# Substitutions in a minibinder against Cas2

The starting design was a 72-residue minibinder that sat against the β-sheet of the CRISPR-associated endoribonuclease Cas2, from the Terrabacteria group.

Target sequence: MARRRHLIAYDICEPRRLRQVCKVMEAYGTRLQYSVFLCDLSELELVQWRSDIHVVMDYREDSVVMIDLGTTGSAAAVTQLGKPRTLPTSGTTVL

Starting design: PPKPFSEMSEEEKERARAEHLKALNEDPEEALKLPEIIPALVWMLFQGKPYLGRLQRILSRAGNFTVMAPPQ

The binder's third helix laid I38, P39, L41, V42, L45 and F46 across a largely hydrophobic patch formed by target L7, Q33, V36, I67, L69 and L81. Further along, binder N64, T66 and M68 made backbone hydrogen bonds to target D68, M66 and V64, pairing with that strand. All structures and outcomes here were computed, so they are plausible predictions that no measurement has checked.

## 1. T66D

The first candidate, T66D, ranked about level with the start. On the binder's strand, aspartate kept the backbone hydrogen bond and packing with target M66 and added a salt bridge to target R50. Binder V67 and M68 also picked up target V65 and I53. These additions brought no clear benefit, and threonine stayed.

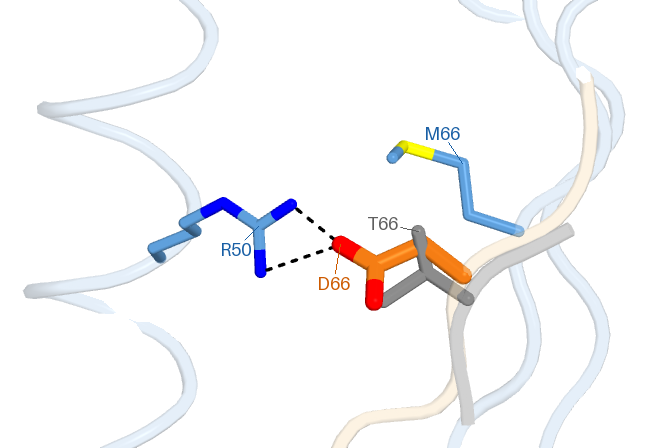
T66D beside target R50 and M66, with the old side chain gray, the new one orange and target residues blue. Dashes in these pictures mark polar contacts in a single prediction; the discussion ignores those that don't recur across predictions.

## 2. F46E

F46E was predicted to improve binding and became the working design. Phenylalanine on the third helix had rested against target Q33 and V36, whereas glutamate touched only Q33. A polar side chain may have suited the neighboring glutamine better, though no new hydrogen bond appeared to explain the gain.

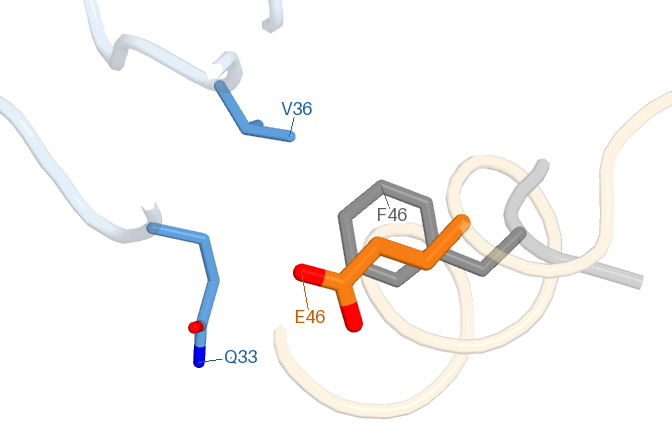
F46E with target Q33 and V36.

## 3. N64R

With N64R, the candidate ranked far higher, and the substitution was carried forward. Asparagine, in the loop before the binder's strand, had hydrogen-bonded to the backbone of target D68. Arginine preserved that bonding while packing against D68 and forming a salt bridge with it. Its reach and charge probably outweighed any repulsion from nearby target R4.

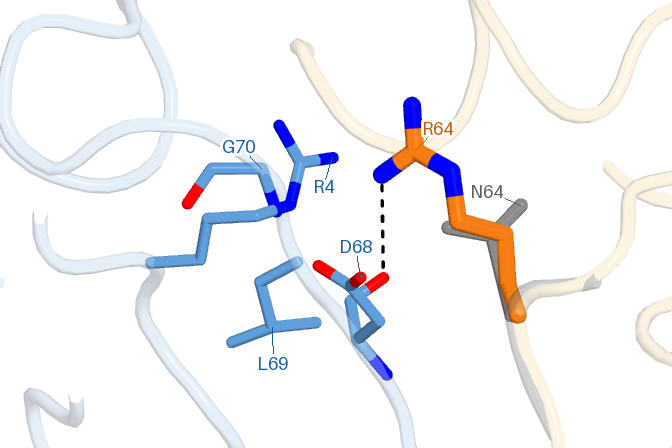
N64R among target R4, D68, L69 and G70.

## 4. L32H

L32H ranked lower than the working design and was dropped. Leucine on the second helix had only grazed target D68, L69 and A76, while histidine settled against L69. The closer contact did not account for the decline, which may have reflected histidine's weaker preference for helices.

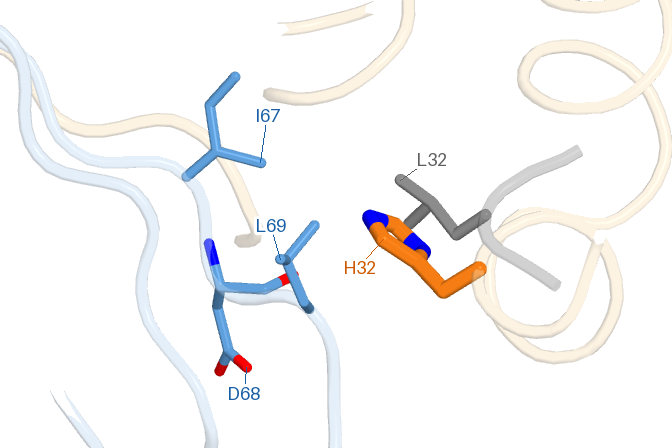
L32H near target I67, D68 and L69.

## 5. E46Q

E46Q left the ranking essentially unchanged, so glutamate remained. Glutamine kept the contact with target Q33 and regained the one with V36. Since the amide did about as well as the acid, the negative charge seemed unnecessary here.

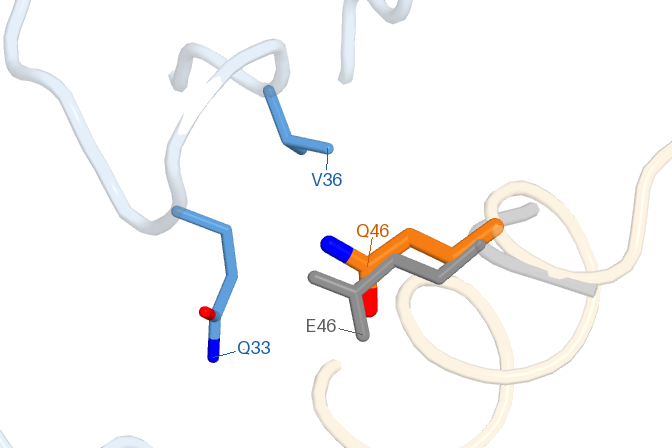
E46Q alongside target Q33 and V36.

## 6. A69G

By the model, A69G made the binder more likely to bind, and it joined the working design. Alanine, in the loop after the strand, had brushed target Y59, and glycine lay only loosely against target M57, Y59 and D62. Binder V67 and P70 lost their contacts with target V65 and Y59, respectively. Packing offered no clear explanation, but glycine may have allowed a more relaxed backbone conformation.

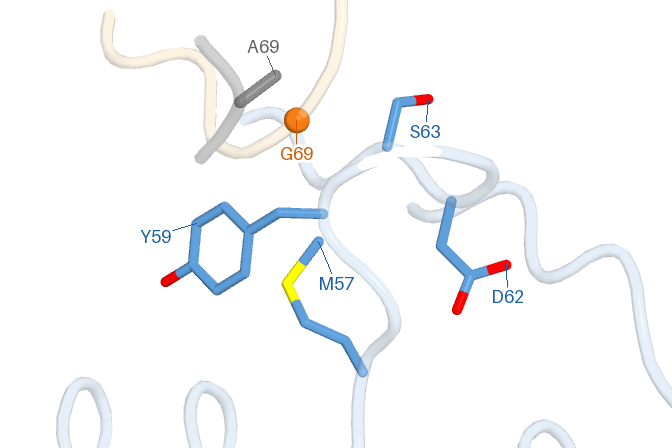
A69G with target M57, Y59, D62 and S63.

## 7. V42E

V42E was inferior by the score and was set aside. Valine on the third helix had nestled against target L7, Q33 and V36. Glutamate kept the latter two and hydrogen-bonded to Q33, and binder L41 gained target I67. Apparently, neither addition repaid the lost contact with L7 and the cost of bringing a charge to a hydrophobic patch.

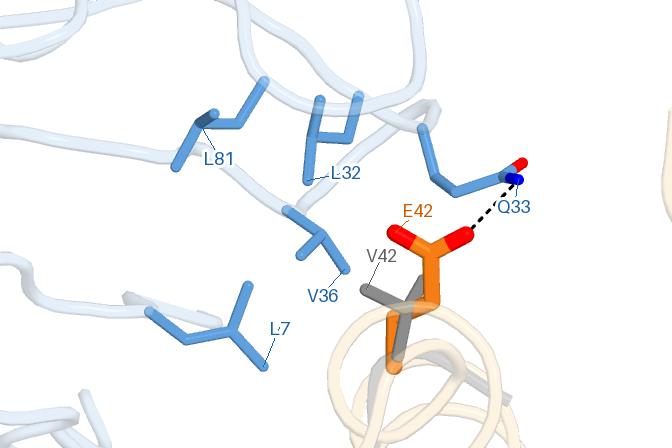
V42E amid target L7, L32, Q33, V36 and L81.

## 8. M68R

The strand substitution M68R was predicted to impair binding, so methionine stayed. It had fitted among target W49, I53, M57 and Y59. Arginine retained M57, Y59 and the backbone hydrogen bond to target V64, but lost W49 and I53 and approached target R50. Poorer hydrophobic packing and repulsion between the arginines were the likely costs.

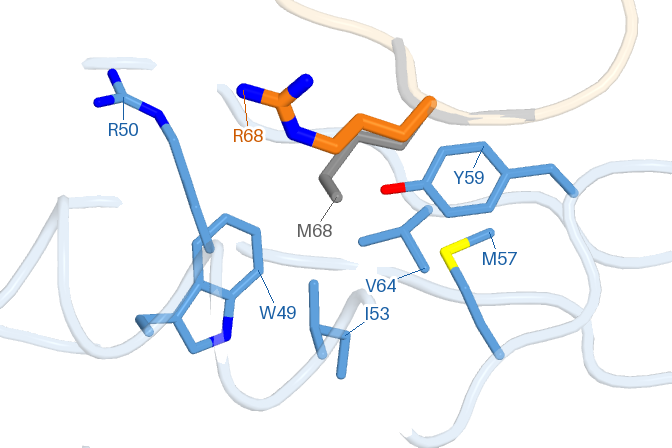
M68R with target W49, R50, I53, M57, Y59 and V64.

## 9. L41Q

L41Q ranked far worse and was discarded. Leucine on the third helix had leaned on target L7, but with glutamine the model could not place the binder reliably, leaving no new contacts to interpret. A polar amide may have disrupted the hydrophobic interface or the binder's own packing.

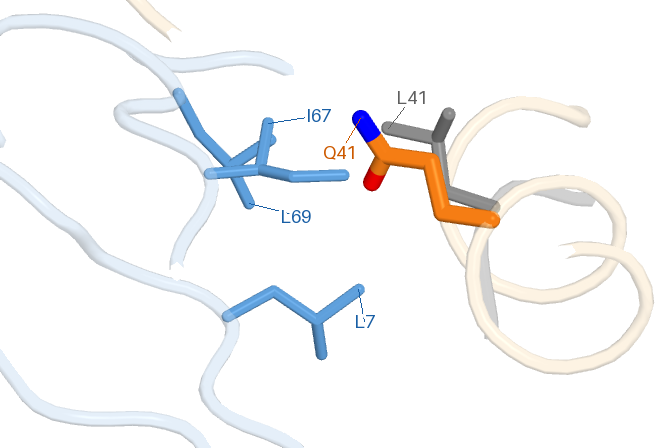
L41Q near target L7, I67 and L69.

## 10. L59Y

The L59Y candidate was less likely to bind, by the model, and was not kept. Leucine on the fourth helix had touched target I67, and tyrosine reached target L69 as well. Binder L32, V42 and L55 gained contacts, but binder I38 lost target L69, and binder R64 lost a hydrogen bond to the backbone of target D68. The larger ring seemed to fit at its neighbors' expense.

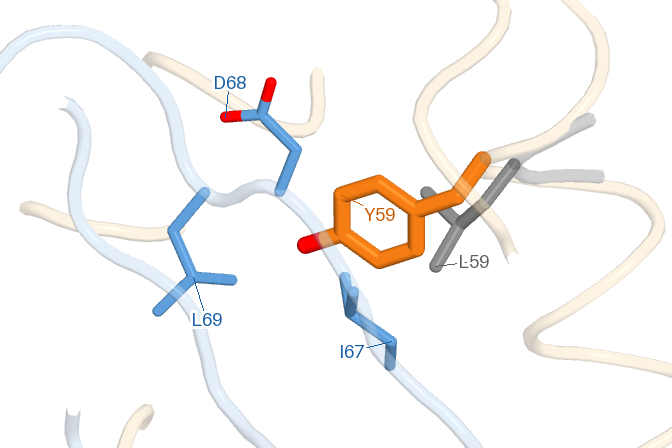
Binder L59Y beside target I67, D68 and L69.

## 11. L41Y

L41Y ranked below the working design, which kept its leucine. Where leucine had met target L7, tyrosine also reached I67, L69 and L95. Binder L32 and V42 gained contacts, while binder L52 came away from target V65. The bulky, partly polar ring may have shifted the helices into a poorer fit despite touching more of the target.

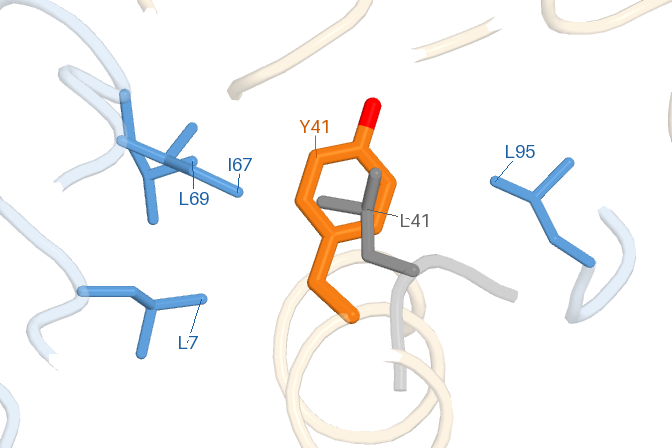
L41Y with target L7, I67, L69 and L95, the old binder overlaid on the new pose.

## 12. V42Q

V42Q also ranked worse, and valine was retained. Like glutamate, glutamine contacted target Q33 and V36 but gave up L7, while binder L41 gained target I67. Because a neutral replacement fell short too, lost hydrophobic packing was a better shared explanation than charge alone.

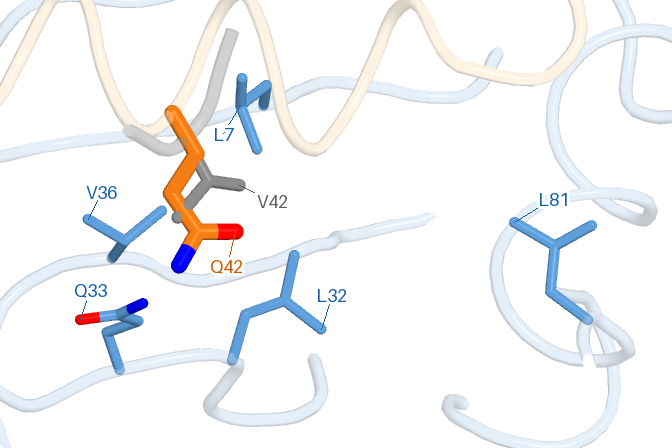
V42Q among target L7, L32, Q33, V36 and L81.

## 13. L41R

L41R was predicted to impair binding severely and went no further. Leucine had rested on target L7, whereas the arginine candidate had no trustworthy bound arrangement. Together with glutamine and tyrosine, this suggested that the position tolerated aromatic bulk poorly and strong polarity even less.

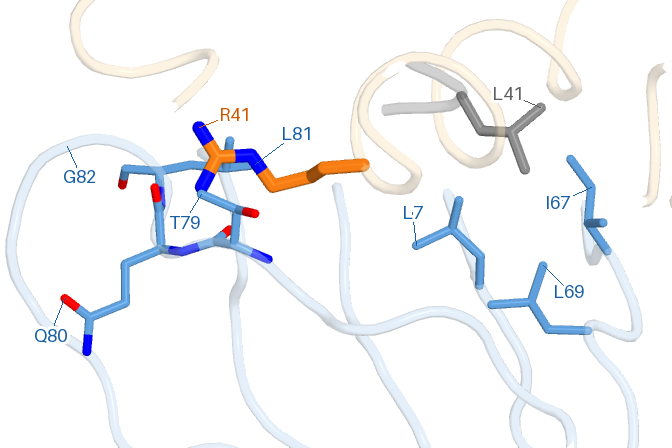
L41R overlaid on the earlier design's pose, with target L7, I67, L69 and T79 through G82.

## 14. T66Y

T66Y made no appreciable difference to the ranking and was not adopted. Tyrosine reproduced threonine's backbone hydrogen bond and packing with target M66. With aspartate also tolerated, this strand position appeared to contribute mainly through its backbone.

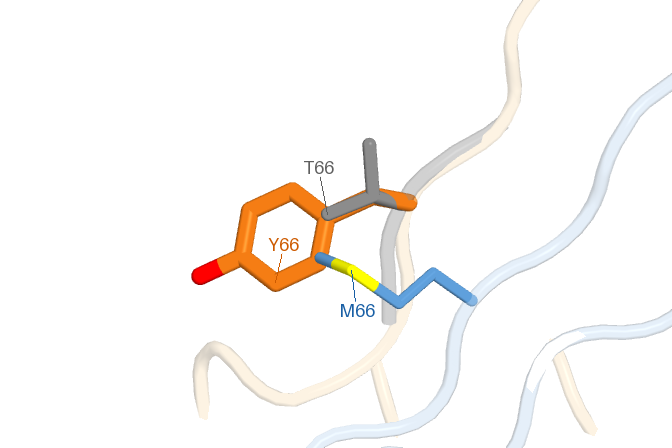
T66Y next to target M66.

## 15. R64Y

By the score, R64Y was far inferior, so arginine stayed. Tyrosine preserved the backbone pairing and packing with target D68 and removed the like charge near target R4. However, it lost arginine's additional hydrogen bonds to the backbone of target D68 and L69. The earlier salt bridge was no longer seen in the working design, so those bonds may have been central to arginine's advantage.

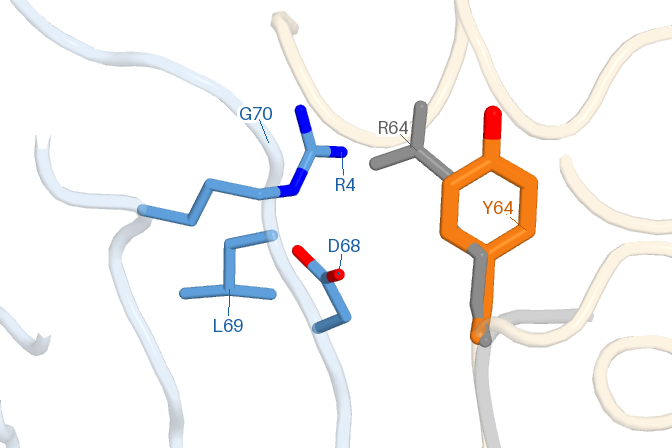
R64Y with target R4, D68, L69 and G70.

## 16. P70R

P70R ranked about the same as the working design, and proline remained. In the binder's tail, proline had lain against target R60. Arginine instead formed a salt bridge with target D11, hydrogen-bonded to the backbone of target Y59, E61 and D62, and touched target S63. Binder V67 also regained target V65. The contacts did not explain why this richer network brought no gain.

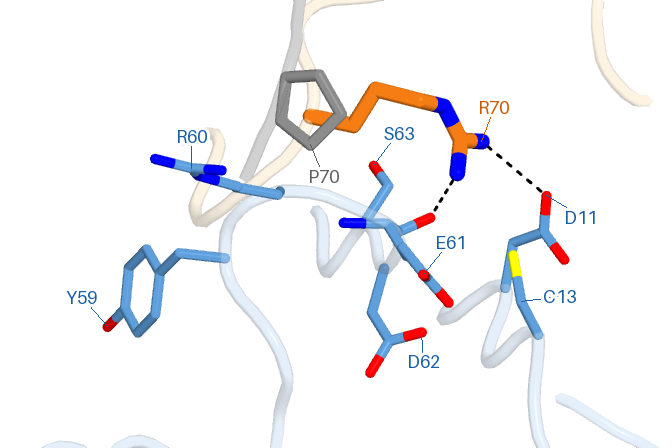
P70R near target D11, C13 and Y59 through S63.

## The final design and what the predictions favor

The best design carried F46E, N64R and A69G. It ranked far higher than the start, and its interface was predicted with confidence.

Final design: PPKPFSEMSEEEKERARAEHLKALNEDPEEALKLPEIIPALVWMLEQGKPYLGRLQRILSRAGRFTVMGPPQ

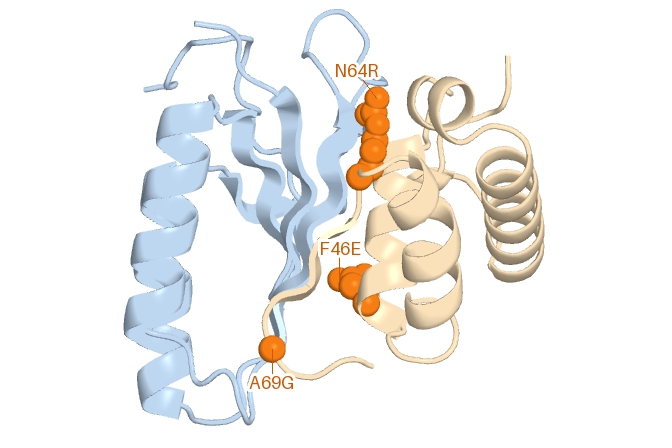
The final complex, with the target pale blue, the binder pale orange and the side chains that differ from the start as orange spheres.

Against this target, the predictions favor a binder that covers the hydrophobic sheet face and pairs with the strand running from target V64 to D68. Binder I38, L41, V42, L45, L52, L59 and F65 supply the cover. Where tested, aliphatic side chains did best: leucine at 41 and 59, and valine at 42. Polar replacements at 41 or 42 and tyrosine at 41 or 59 are disfavored, while binder position 46, beside target Q33, suits glutamate or glutamine.

Along the paired segment, the predictions favor arginine at binder position 64, hydrogen-bonding to the target backbone, and methionine at 68, filling the hydrophobic site by target W49 and I53. Tyrosine at 64 and arginine at 68 are best avoided. Glycine is preferred to alanine at binder position 69, while 66 and 70 tolerated the replacements tried, with no predicted benefit from an added salt bridge.